The target is a flavodoxin domain protein from Rhodobacterales, possibly one domain of a longer chain, and the binder is a nanobody.

Target sequence: MKGAIYFISKYGSTAQYANWIGNASGLPVRCVNNSNVDPMAYDFLVIASPVVFGKLLIGEWVKDNLAAIDGKPVIMVTVSGPQLDPDLDTWLGDSLPPELVSRMKHIALRGRRVFRNLTWYDRLMLRVEAMRARDQSARKEKLEDFDFVDKSCIYPVENLAREMQLSKAAHPHILS

Starting nanobody: EVQLVESGGGLVQAGGSLRLSCVASGITYSLFTMAWYRQPPGNERDWVATIYAGRTKYADSVKGRFTVSRDNAKNTLYLQMNSLEPEDTATYYCWDNTFDIWGQGTLVTVSS

Backbone model:
């Protein structure tokens, strides 16, 4: 099957992962802010986005392009904070159409934060969340820089994409 | 690599209850869409229930008797089985959609 990578990035981590996946898989890499190539042109999609304060940033683009995405295999790649939040699957369900969510494959990757590079609004929201933490150590950790961007973590995405590239026709897995 | 391990199977009398667990190990990220299947002795594997994004779906034969749930903090999928019948006798498997992997199964025997 013929595929492509569609991504949005706010602070660079998602773009870095998307480019690494593109180089490893040979898939074209499209930034949704600048791409005029309709997803209809492809048989399967890799969709990559950060999660920012419980919201999948690419969600509006997916809704706007649902006719082109619907019925296709999707590998959803999320990039988020230093730890995987137990509410991540709920946030994806809230951000995306139910039919896509039920059938998509999902890989969660960890990102990078350079606090001084955040927008003033994101810094404010992070300070508000830190003030709600139960102890002083947790408050400090919510404001700390981190870098968990790791090229080796793309391997599951590369493998899934390769399996789809070698597939002759999309046979949906029966979820009932 | 990600592995799924079911537990909680056993012998139970008809009308009884049993709770199955499926623990995901070797994971660095949350699993998303997961399901329970069952294989009755000498038969093919049948779909039982699916959970995704806080939503659940059930096969008609188990609706109202079985409940699927998950604890994402523990990477554990549950199947609560109530009002068990002899036809529920099967090996129960959990399945992950993203990696298309199966657990080893856990045997449930319902005696009349």

The site comprises a strand running from K105 to A108, the helical residues around L88 and V101, and neighbouring loops, with P156 to one side. Residues are numbered sequentially along each chain, not by an antibody scheme. The structures and outcomes here are computed predictions, with no binding measurement behind them.

At the start, the nanobody's CDR3 hydrogen-bonds to the target strand through N97 and T98, while its F99 rests on target I107. In CDR1, F32 lies among target D89, L92, V101, M104 and H106, and in CDR2, Y52 covers target V101 and S102. This design is the first template, the running best against which each variant is compared. All mutations are in the nanobody.

S30L, in CDR1, is predicted to be tolerated. The serine grazes target L84 and H106, and the leucine only brushes L88. The added hydrocarbon apparently finds little to bury itself against, and the template stays.

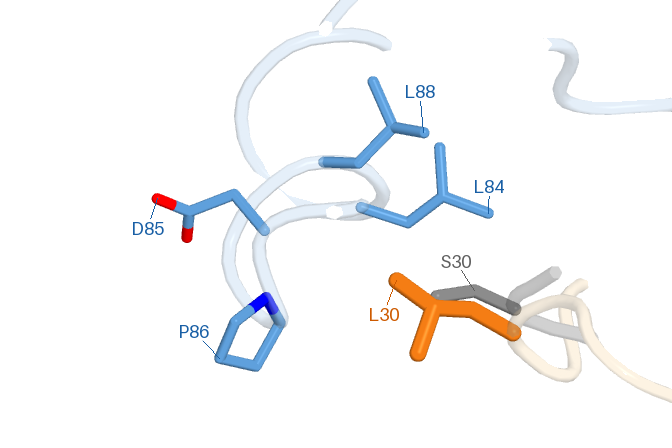
S30L near target L84, D85, P86 and L88, with the old side chain gray, the new one orange and target residues blue. Each close-up shows one of several predicted models, with close polar atoms joined by dashes; some don't hold up in repeat predictions, and the text doesn't count them.

T28A in CDR1 with F99I in CDR3 is predicted to be severely damaging. In the template, T28 hardly reaches target L84, whereas F99 lies against I107. The variant cannot be placed reliably, so its contacts are unknown. Losing the broad aromatic face is a plausible cause, but the mutations are not tested separately.

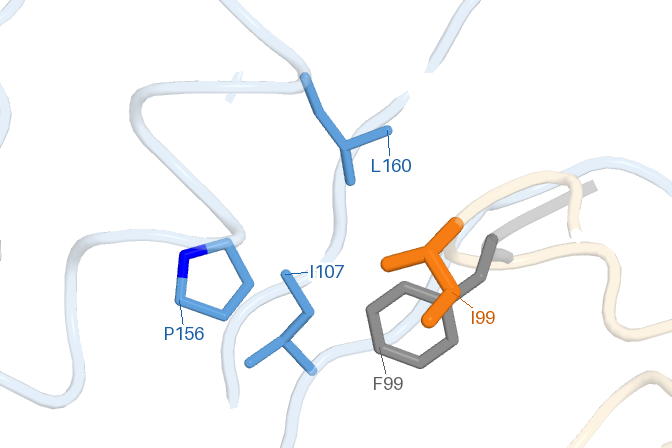
F99I with target I107, P156 and L160.

With Y52P and N97K, predicted affinity is far lower. Y52 had covered target V101 and S102, and N97 had bonded to the backbone from R103 to K105. No dependable complex emerges. Proline may distort CDR2, and lysine brings positive charge near target R103 and K105; either could be responsible.

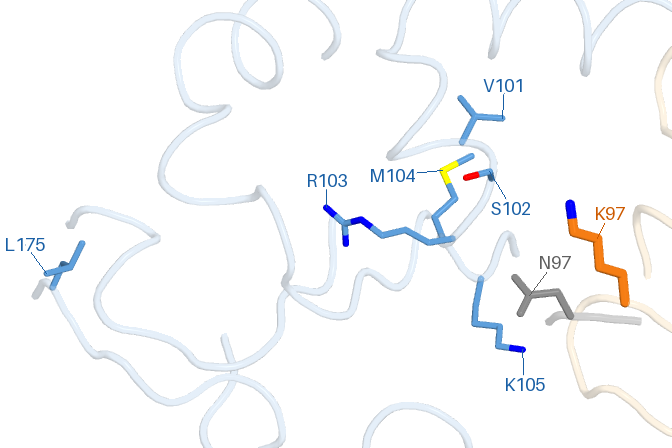
N97K beside target V101 to K105 and L175.

S30L combined with N97L is predicted to be advantageous, and this variant becomes the template. L30 remains peripheral, skimming target L84 and D85. L97 gives up the asparagine's hydrogen bonds to the R103 and M104 backbone, but settles against R103 and keeps the main-chain bond to K105. Elsewhere, binder F99 gains target P156 and T98 loses I107. Since S30L alone makes little difference, the gain probably comes from L97. Arginine has a hydrocarbon stem beneath its charged tip, which can make a good partner for leucine.

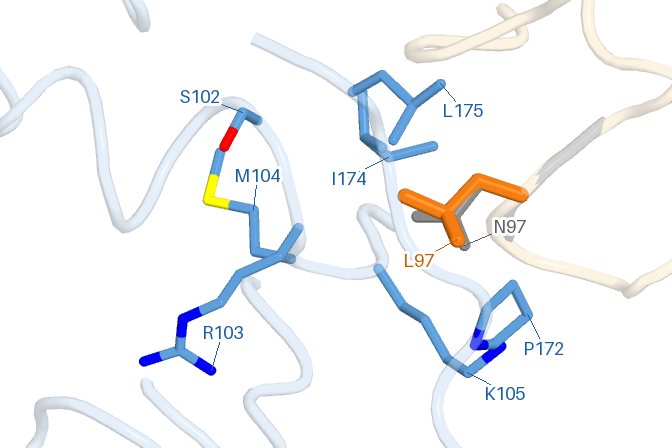
N97L with target S102 to K105, P172, I174 and L175.

A variant carrying Y29T and L30M is more likely to bind, by the model, and both mutations are carried forward. Y29, which in the template leans on target P156, gives way to a threonine that hydrogen-bonds to the backbone of A108. The flexible M30 makes firm contact with target L88, where leucine had only skimmed the nearby loop. Binder F99 loses P156. Either new interaction could account for the gain.

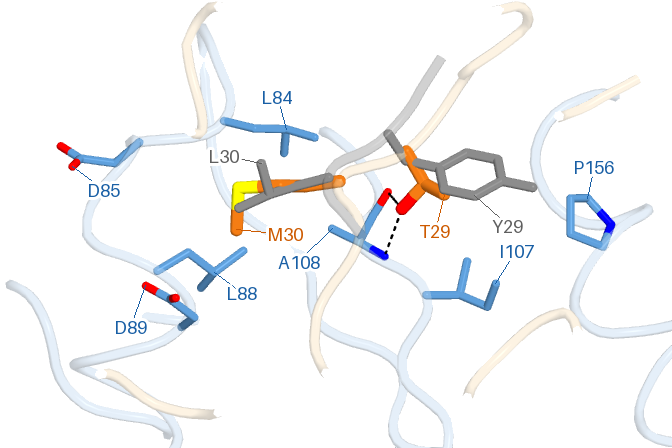
Y29T and L30M among target L84, L88, I107, A108 and P156.

L97V with T98L makes binding far less likely, by the model. In the template, both positions lie against target K105 and bond to it through the main chain, and T98 also bonds to the H106 backbone. The variant has no trustworthy placement. Valine shortens the reach toward R103 and leucine lacks threonine's hydroxyl, so both may disturb the pairing with the strand.

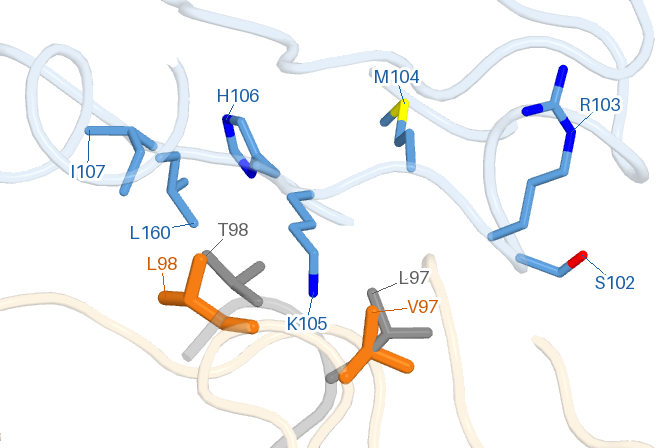
L97V and T98L along target S102 to I107.

Predicted affinity is lower for L97R. The arginine still lies against target R103 and adds a hydrogen bond to the S102 backbone, but both the packing and the main-chain bond with K105 disappear. A positive side chain seems poorly suited to a place between two basic residues. The template keeps L97.

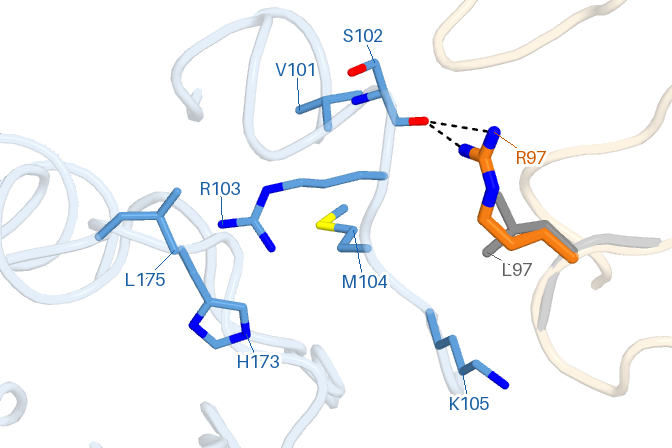
L97R with target V101 to K105, H173 and L175.

M30L together with T98N is predicted to be highly damaging. L30 touches target L84 as well as L88. N98 retains the threonine's packing with K105 and a bond to the H106 backbone, but loses the main-chain bond to K105. Binder L97 loses its own bond to K105, F99 leaves target I107, and F32 leaves V101. The pattern suggests that CDR3 has loosened from the strand, although T98N is not isolated.

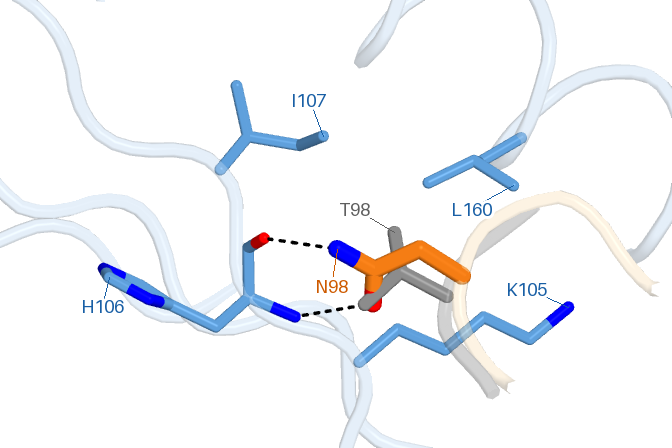
T98N beside target K105, H106, I107 and L160.

T28P leaves predicted affinity about the same. Proline sits against target P156, which threonine scarcely reached, and binder R55 picks up target P98. These additional contacts bring no clear benefit, and T28 is retained.

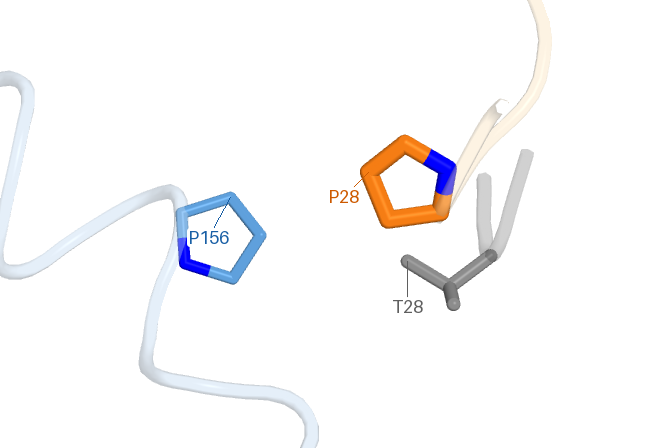
T28P next to target P156.

The pair T28F and L97M is also predicted to be tolerated, leaving the template unchanged. F28 extends to target C153 and P156. M97 keeps R103 and gains M104 but loses the leucine's contacts with K105, while binder T98 regains I107. Methionine may be an adequate nonpolar substitute, though a gain at one position could mask a loss at the other.

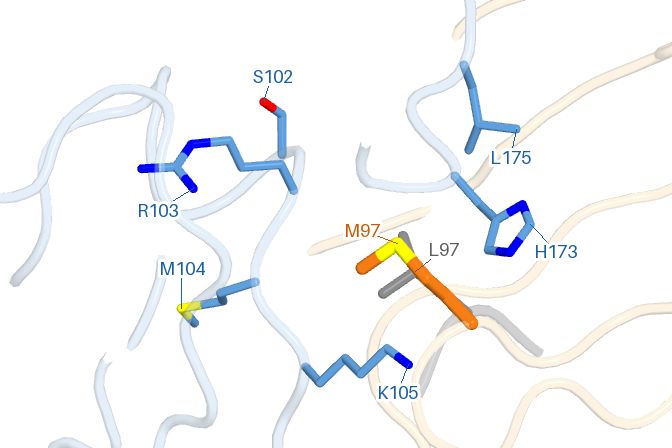
L97M with target S102 to K105, H173 and L175.

For T33P in CDR1 with R55H in CDR2, predicted affinity falls steeply, and the model finds no convincing arrangement. T33 and R55 had only marginal contact with target V101 and G93, respectively, so lost contacts do not explain the result. Proline, which restricts the backbone and lacks an amide hydrogen, may alter the loop beside binder F32.

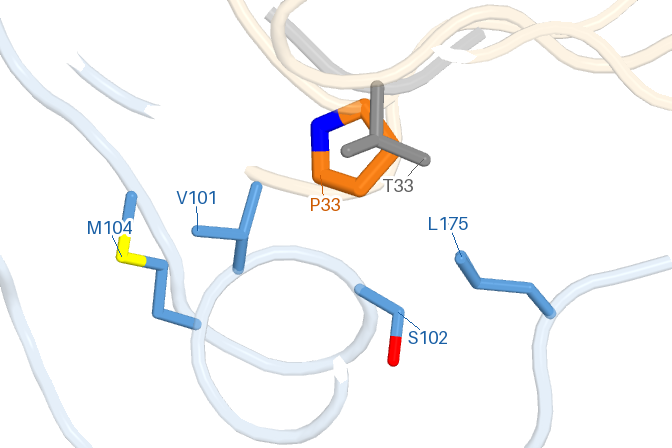
T33P near target V101, S102, M104 and L175.

Y52L with L97N is predicted to be strongly damaging. L52 touches the same target residues as the tyrosine, V101 and S102, though with a smaller side chain. N97 bonds to the backbone of M104 and K105 but gives up the leucine's packing with R103 and K105. This agrees with the earlier preference for leucine at 97, and losing the aromatic ring may add to the cost.

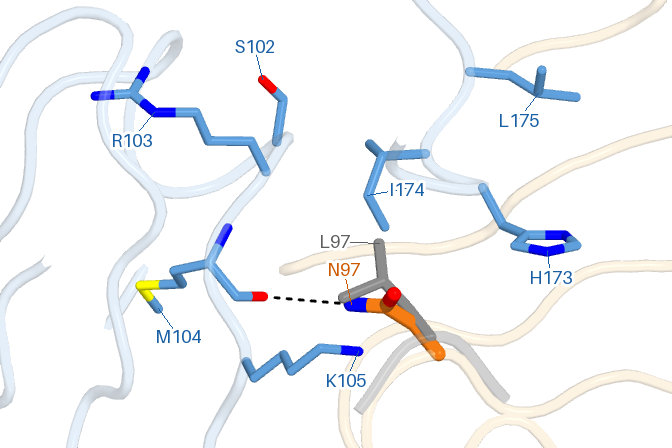
L97N with target S102 to K105 and H173 to L175.

By the model, a variant with M30V and F32N is about as likely to bind as the template. V30 loses target L88 and finds no lasting partner, and N32 exchanges the phenylalanine's extensive packing for a hydrogen bond to H106. Binder T29 loses its bond to A108, and L97 its packing with K105. However, binder T33 now bonds to the backbone of target V101 and S102, and R55 meets P98, which may compensate. Neither mutation is kept.

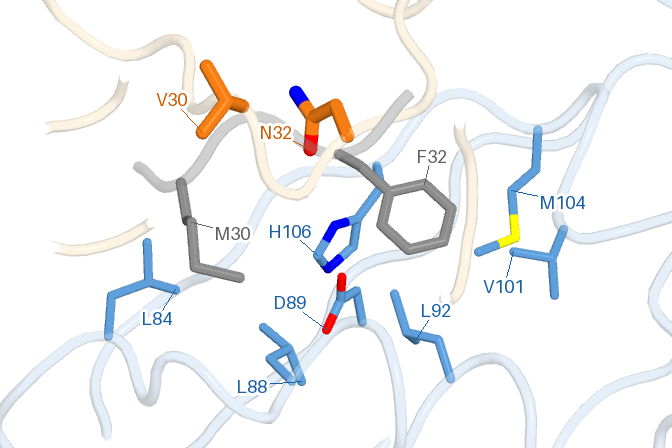
M30V and F32N among target L84, L88, D89, L92, V101, M104 and H106.

T33L and Y52T together give a much lower predicted affinity. T33 had lightly touched target V101, and Y52 had covered V101 and S102; the variant's position is too uncertain to assign new contacts. Every replacement of Y52 so far accompanies a large loss, which suggests that the ring matters, but each comes with a second mutation.

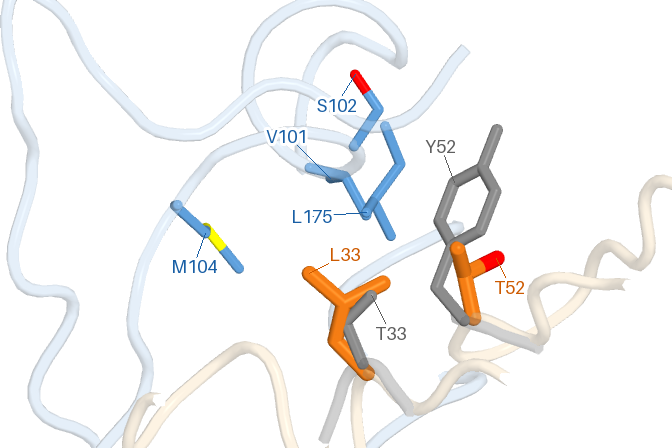
T33L and Y52T laid onto the template's pose, near target V101, S102, M104 and L175.

T33H is predicted to be advantageous and is adopted. Where threonine just reached target V101, histidine lies against S102 and hydrogen-bonds to its backbone. The imidazole offers both a flat surface and polar nitrogens, which appears to suit this end of the helix. The gain comes despite the loss of a salt bridge between framework R70 and target D89.

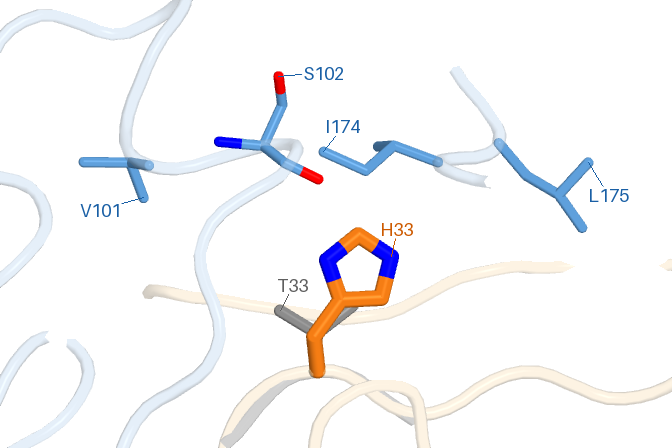
T33H with target V101, S102, I174 and L175.

This variant is the best overall. It carries Y29T, S30M, T33H and N97L, its interface is modelled with confidence, and its predicted affinity is far higher than that of the starting nanobody.

Final nanobody: EVQLVESGGGLVQAGGSLRLSCVASGITTMLFHMAWYRQPPGNERDWVATIYAGRTKYADSVKGRFTVSRDNAKNTLYLQMNSLEPEDTATYYCWDLTFDIWGQGTLVTVSS

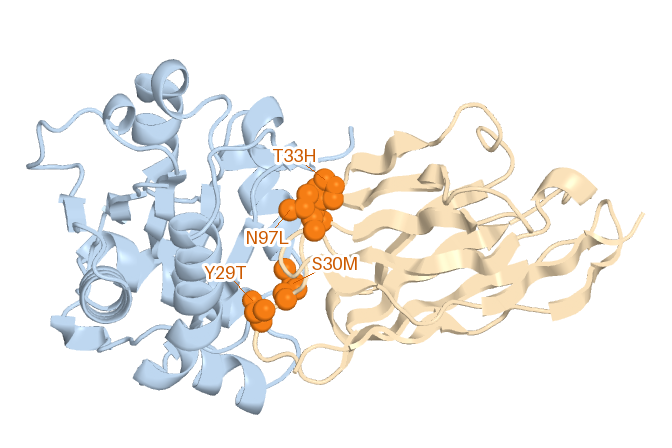
The final complex, with the target pale blue, the nanobody pale orange and the side chains that differ from the start as orange spheres.

For this target, the predictions favor a CDR3 held along the strand from K105 to I107. Binder position 97 suits a nonpolar side chain that reaches target R103, with leucine best supported. T98 supplies hydrogen bonds to the strand, and F99 covers I107. Around target V101 and S102, the predictions favor histidine at binder position 33 and retention of Y52. Binder T29 and M30, favored as a pair, provide a hydroxyl for the A108 backbone and a flexible nonpolar chain for L88. F32 makes broad contact but is replaceable in at least one combination, and larger or more rigid residues at 28 show no clear benefit.

The clearest thing to avoid is arginine at 97, which lowers predicted affinity on its own. Lysine, valine or asparagine there, proline or leucine at 33, histidine at 55, and replacements of Y52, T98 or F99 also warrant caution, although their predicted losses all come from paired mutations.